# Interface changes in a nanobody designed against a DUF721 protein

The target was a DUF721 domain-containing protein from the Parcubacteria group.

Target sequence: MFNDIQSIFLKTIKRSGLGKRVEEAQVLESFNKVIDQLLPGDLRDKVRPMYFNQGSLAVASLSSFATDEIKAKESEIIKIINQELAGFVVKKFIYLT

Starting nanobody sequence: QVQLVESGGGLVQAGGSLRLSCAASGSIPITHNMGWYRQAPGKERELVAAIFPGGSTFYADSVKGRFTISRDNAKNTVYLQMNSLKPEDTAVYYCNFRRWSTEGGTKTITKYWGKGTPVTVSS

A model of the two together, with the target as the first chain:
Amino acid sequence: MFNDIQSIFLKTIKRSGLGKRVEEAQVLESFNKVIDQLLPGDLRDKVRPMYFNQGSLAVASLSSFATDEIKAKESEIIKIINQELAGFVVKKFIYLT
Amino acid sequence: QVQLVESGGGLVQAGGSLRLSCAASGSIPITHNMGWYRQAPGKERELVAAIFPGGSTFYADSVKGRFTISRDNAKNTVYLQMNSLKPEDTAVYYCNFRRWSTEGGTKTITKYWGKGTPVTVSS
């Protein structure tokens, strides 16, 4: 049955580490979509999500104002990302200076 | 290609309510962010509320609990229900639509703005 084959395929992806890469890409993309809306345009271009591992999203910023804006909204941004990904995926940000 | 038309603004007394509408023309995928911004005289445009493809919402602290953003994908329309209005809410309100592309891993964003609908809240 397609469902059984699909289930086996998904388990294989998770065990091979490919599922971890897909999750990271989805987290980074979701962060970018949220920040594009929430930050002013000139500040948003100075922020990059760098990597995601075990609930921690690393965020690099070239502007203390952009960092302050993200910190002020961190819980709301995390809530939006997790709701869009239908799971408790992101737990915290790590700020890279 | 995409045109955004705001409506529902006007003059209202403090404590009153208004419902803003933003109708989009053309083919808009339902997977894009939509939002409301406002600009008071002499101030910069600020984000008021946003709705994301999965239904998640964001509100500025100044409007949280009073304003509600919602989306009707069948009508390509986003709404802003504004309750318990204050004189500080006086501004021109703009809707915004963001088209997002990830082709080849590069993010491309096209932004569409409405012309705005004025809201005046008198005391």

All structures and binding outcomes described here were predicted computationally rather than measured.

## CDR3 and CDR2 at the target helices

The first trial made the change R98W in CDR3 of the starting design, the initial reference. Binder R98 had packed against target D36 and Q37, forming a salt bridge with D36 and hydrogen bonds to its backbone and to Q37. The variant underperformed severely in silico and could not be placed reliably on the target. Tryptophan probably could not replace the charge and hydrogen bonding of arginine.

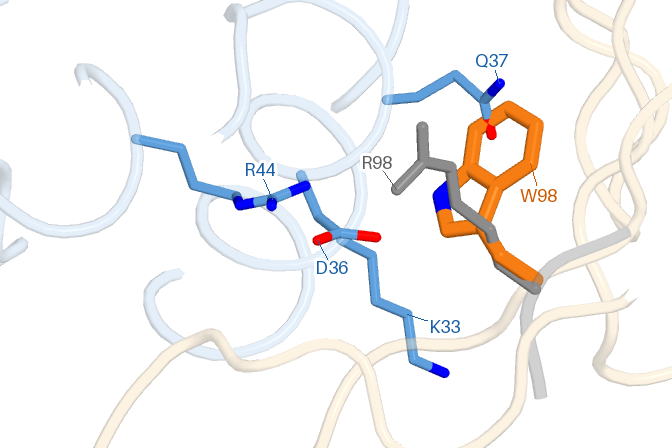
R98W laid onto the earlier pose, with the old side chain gray, the new one orange and target K33, D36, Q37 and R44 blue. Throughout, dashed lines are the polar contacts of just the one model drawn; the description keeps to bonds found in a majority of the models.

Trial 2 combined G54A in CDR2 with K107R in CDR3. The glycine backbone had hydrogen-bonded to target E84, while the lysine lay against target E29 and N32. The pair outperformed the reference in silico and was carried forward. Binder A54 kept the backbone bond and added packing on E84, binder G55 gained its own backbone bond to E84, and R107 made no lasting contact. A closer fit around E84 was a plausible cause, although neither change was tested alone.

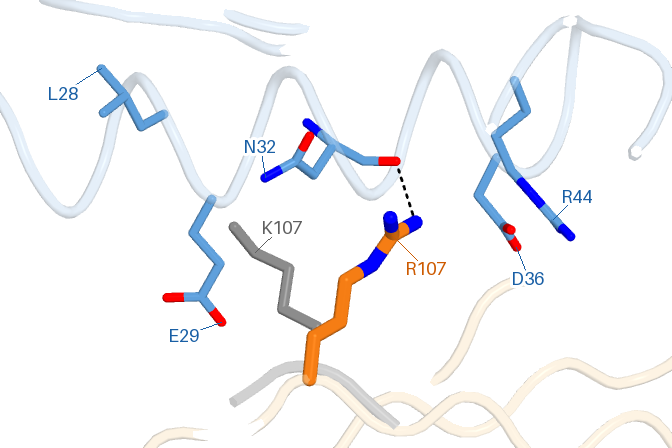
K107R with target L28, E29, N32, D36 and R44.

## The CDR2 turn and target E84

Trial 3 introduced S56A. The serine had rested on target I80, Q83 and E84, hydrogen-bonding to the latter two through its side chain and to E84 through its backbone. In silico, the variant underperformed by a wide margin, with no dependable pose. Losing the hydroxyl's bonds may have been more than this version of the interface could tolerate.

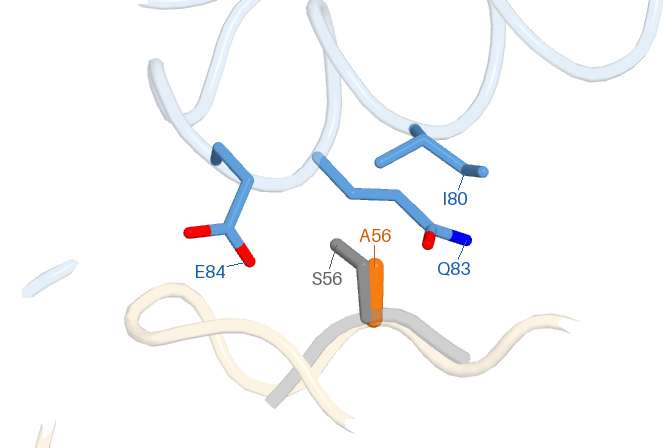
S56A laid onto the earlier pose, beside target I80, Q83 and E84.

In trial 4, S56N replaced the same serine, and its hydroxyl bonds to target Q83 and E84, with an amide-bearing residue. This variant greatly underperformed the reference, and its placement was uncertain. Asparagine can form hydrogen bonds, but its greater size and different geometry probably fitted poorly so near the helix.

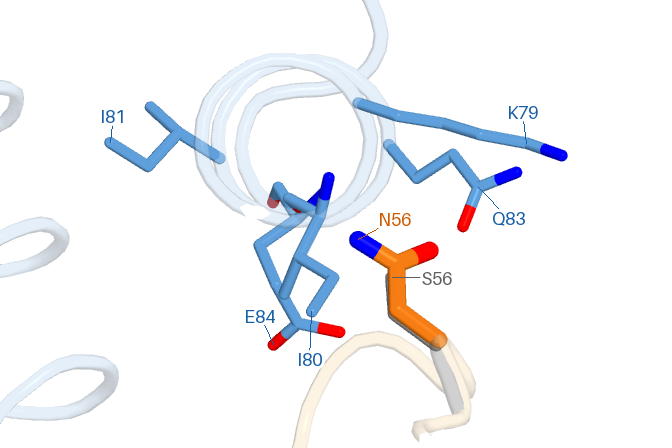
S56N laid onto the earlier pose, near target I80, Q83 and E84.

Trial 5 tested P53S, at a binder proline that only grazed target E84. The design underperformed heavily in silico and yielded no credible complex. So slight a contact did not explain the loss; the proline's rigid backbone may instead have shaped the turn that faced E84.

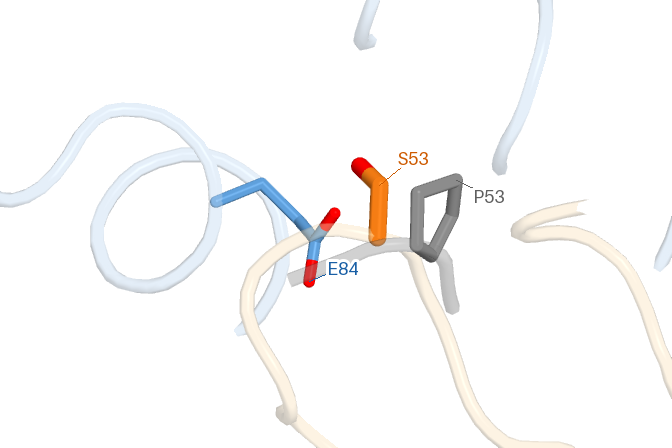
P53S laid onto the earlier pose, with target E84.

Trial 6 exchanged that proline, at the margin of target E84, for a larger hydrophobic residue through P53L. The variant fell far below the reference, again without a reliable pose. That both a small polar residue and a nonpolar one failed suggested that the ring itself mattered.

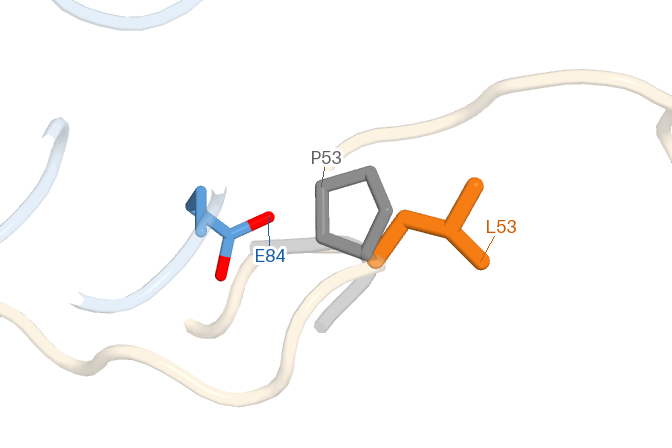
P53L laid onto the earlier pose, with target E84.

## Contacts around target D36 and L38

Trial 7 made the CDR3 change K111R, where the lysine had sat near the like charge of target R44. The variant outperformed the reference in silico and replaced it. Binder R111 remained close to R44 but formed a salt bridge with target D36. Its longer reach and broad guanidinium group probably gave access to a carboxylate that lysine had not engaged.

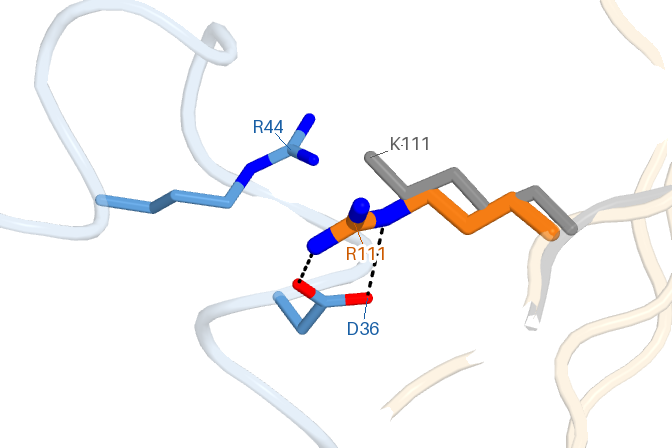
K111R with target D36 and R44.

In trial 8, F58Y added a hydroxyl to a CDR2 ring that lay against target L38 and E76. This design outperformed its parent in silico and became the reference. The tyrosine kept both contacts and also packed against target K73 and I80. No new hydrogen bond appeared, so the gain probably came from fuller coverage of this partly hydrophobic, partly charged patch.

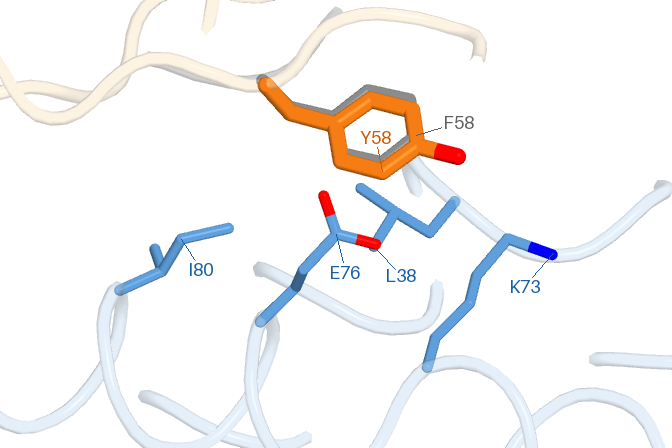
F58Y among target L38, K73, E76 and I80.

Trial 9 introduced R111P, replacing the arginine that paired with target D36 and leaned on target R44. The variant underperformed sharply in silico. Proline held no persistent contact, and binder R98 lost its hydrogen bond to the D36 backbone, although binder W100 gained packing on target N32. Besides removing a salt bridge, proline may have distorted CDR3.

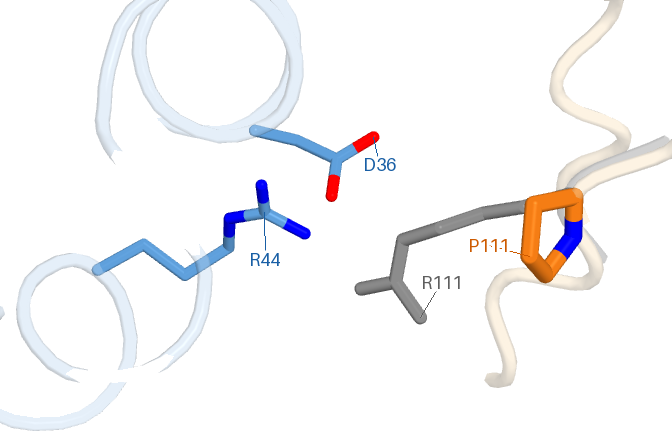
R111P with target D36 and R44.

Trial 10 paired T57Y with R111M. The CDR2 threonine had only brushed target I80, whereas the arginine formed a salt bridge with target D36. Together the changes greatly underperformed the reference, leaving no trustworthy pose. Either the lost charge or the added bulk in CDR2 could have been responsible.

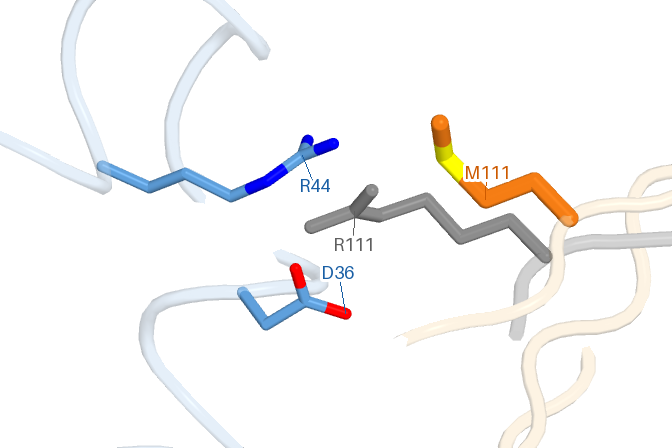
R111M with target D36 and R44.

In trial 11, Y58R replaced the binder ring that covered target L38, K73, E76 and I80. The result was severe underperformance in silico, and no binding mode was clearly predicted. Although arginine might have paired with E76, it probably lacked the broad nonpolar face suited to L38 and I80, and K73 may have repelled it.

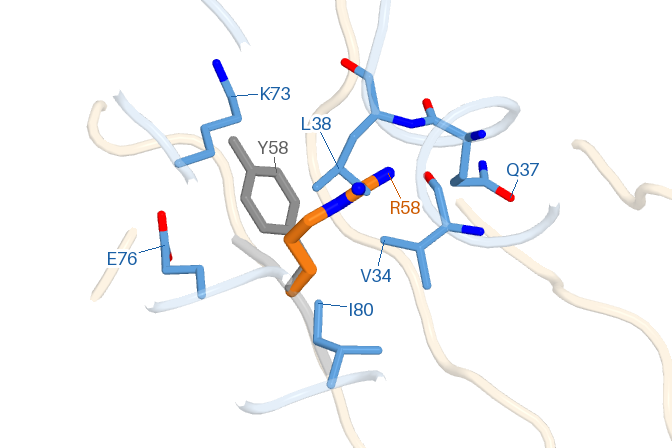
Y58R laid onto the earlier pose, near target L38, K73, E76 and I80.

## The CDR2 turn and the CDR3 loop

Trial 12 applied S56A to a reference that now carried R111 and Y58. The serine still packed on target I80 and hydrogen-bonded to target Q83 and E84. The variant outperformed the reference in silico, and the change was kept. Alanine gave up the side-chain bonds but retained packing on all three residues and the backbone bond to E84.

Only K111R and F58Y distinguished this design from that of trial 3. They may have anchored the binder well enough for a small nonpolar residue beside target I80 to become an advantage, although the local contacts alone did not explain the reversal.

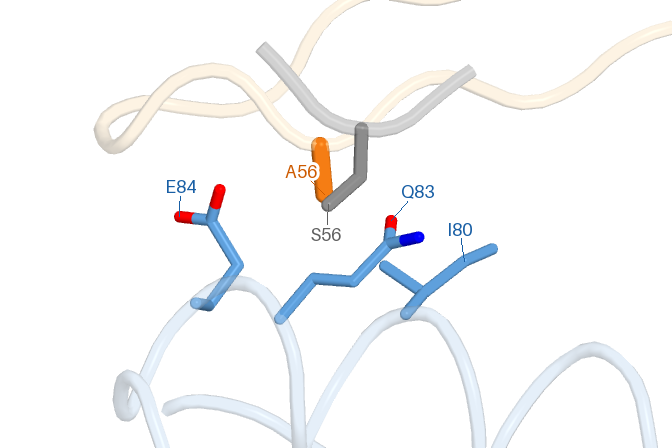
S56A against target I80, Q83 and E84.

Trial 13 combined P53N with S101V. The proline had lightly touched target K33 and E84, and the CDR3 serine had no regular partner. The pair underperformed in silico. Binder N53 made a backbone hydrogen bond to E84 and V101 remained unengaged, while binder N33 lost its hydrogen bond to target Q37. An altered turn may have disturbed neighbouring CDR1.

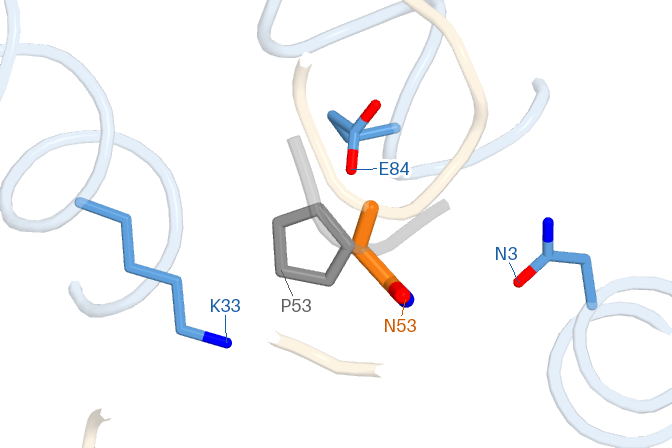
P53N with target N3, K33 and E84.

Trial 14 made P53N alone, removing the proline that skimmed target K33 and E84. It underperformed the reference by a large margin and gave no reliable pose, consistent with a structural role for proline. S101V had apparently softened the loss in the preceding trial, for reasons the contacts did not reveal.

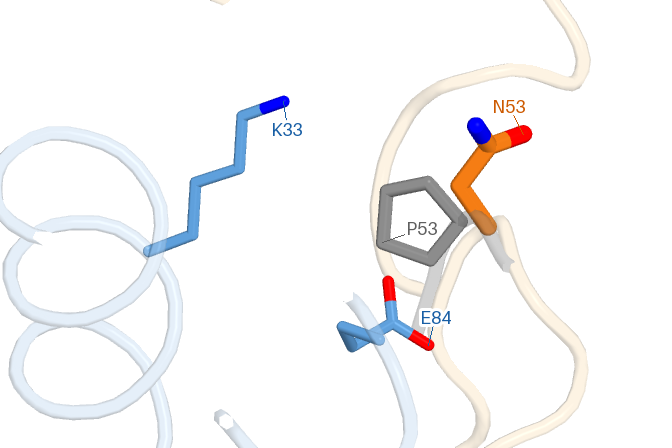
P53N laid onto the earlier pose, with target K33 and E84.

## Along the helix bearing target K33, D36 and Q37

In trial 15, R111K restored lysine in place of the arginine that paired with target D36 near target R44. The reversion underperformed severely in silico, and the binder's position became uncertain. As in trial 7, positive charge alone seemed insufficient without the reach and shape of arginine.

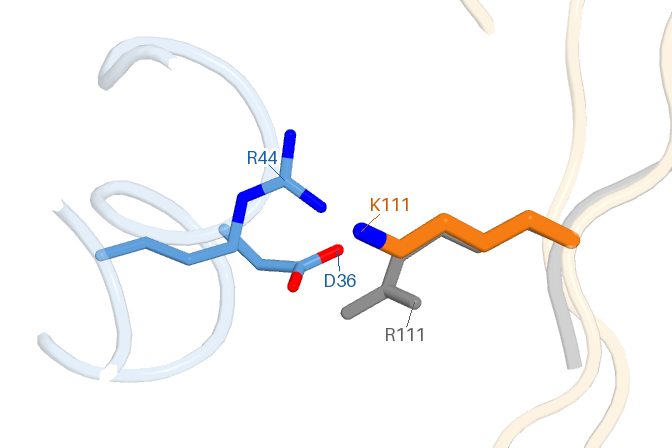
R111K laid onto the earlier pose, with target D36 and R44.

Trial 16 introduced A50F at a CDR2 alanine that sat against target Q37. The design greatly underperformed the reference. Phenylalanine touched both Q37 and target I80, but the binder shifted: its F52 left Q37, and its A54 lost both packing and the backbone bond to target E84. The ring probably acted as a wedge in a space suited to a methyl group.

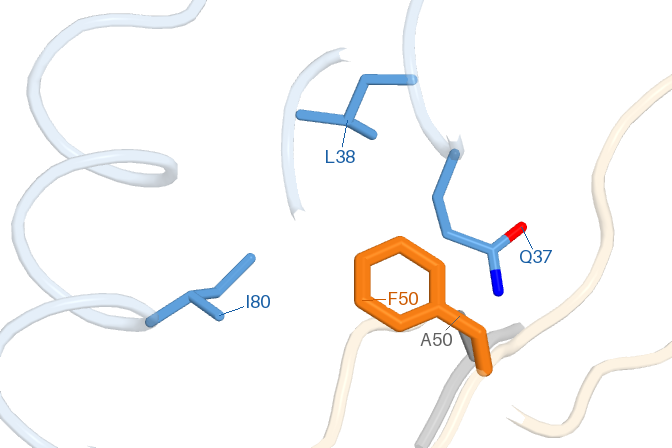
A50F with target Q37, L38 and I80.

Trial 17 joined P53N to T102S. The proline had made only glancing contact with target K33 and E84, and the CDR3 threonine had no stable contact. In silico the variant underperformed heavily, without a convincing pose. This resembled P53N alone, so loss of the proline was the likelier cause.

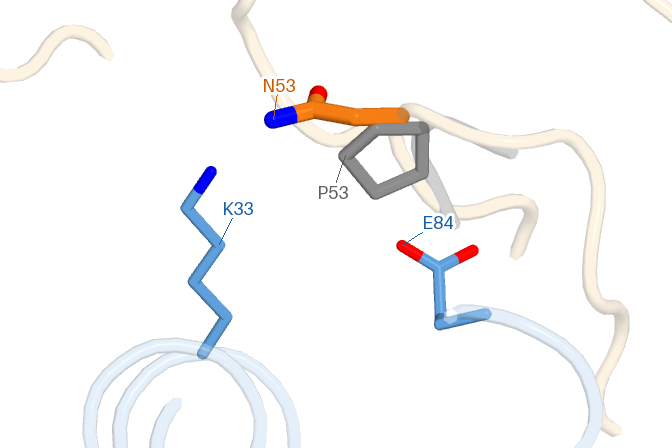
P53N with target K33 and E84.

Trial 18 tested T31D in CDR1, where the threonine had not consistently reached the target. The variant performed on a par with the reference in silico and was not adopted. Aspartate just grazed target K33, probably too loosely for the opposite charges to contribute much.

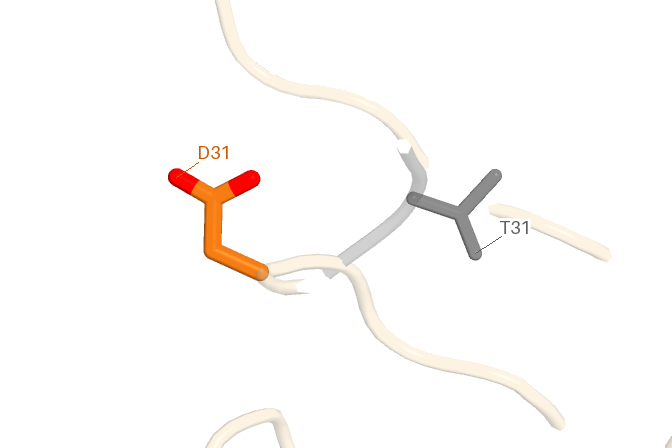
T31D, with the old binder laid onto the new pose and no target residue close enough to draw.

Trial 19 made R111V, replacing the binder arginine that formed a salt bridge with target D36 beside target R44. The design underperformed in silico, and valine made no sustained contact. Any relief from repulsion by R44 apparently failed to offset the lost salt bridge. The contacts did not explain why valine cost less than lysine.

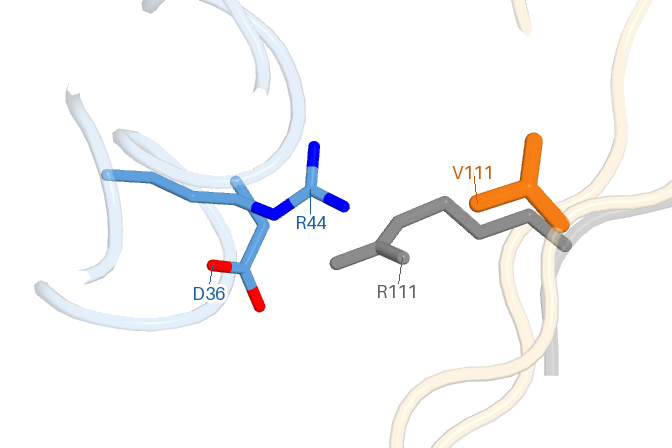
R111V with target D36 and R44.

## The interface as a whole

The best design was that of trial 12, which carried G54A, S56A, F58Y, K107R and K111R. It far outperformed the starting nanobody in silico, and its interface was predicted with confidence.

Final sequence: QVQLVESGGGLVQAGGSLRLSCAASGSIPITHNMGWYRQAPGKERELVAAIFPAGATYYADSVKGRFTISRDNAKNTVYLQMNSLKPEDTAVYYCNFRRWSTEGGTRTITRYWGKGTPVTVSS

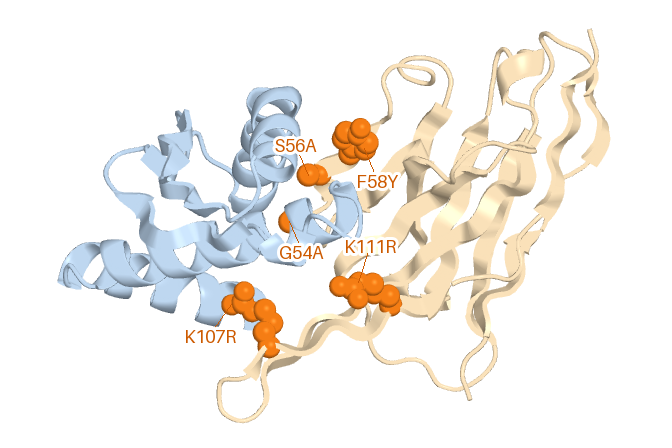
The final complex, with the target pale blue, the binder pale orange and side chains that differ from the start as orange spheres.

The predictions favored a binder that surrounded target D36 and Q37. Arginines at binder positions 98 and 111 formed salt bridges with D36, with W100 and I109 packed alongside. Binder N33, Y37, N96 and R98 hydrogen-bonded to Q37, while L47, F52 and a small residue at position 50 enclosed it. Of these positions, only 50, 98 and 111 were varied.

Across target L38, E76 and I80, the predictions favored an aromatic residue at binder position 58, preferably tyrosine, beside a salt bridge from binder K64 to E76. Target E84 was best met by a compact CDR2 turn that retained P53 and offered backbone hydrogen bonds from positions 54 to 56. Alanine was preferred at 56 only once R111 and Y58 were present. The predictions disfavored added bulk at binder positions 50 and 56, arginine at 58, and every tested replacement of P53, R98 or R111.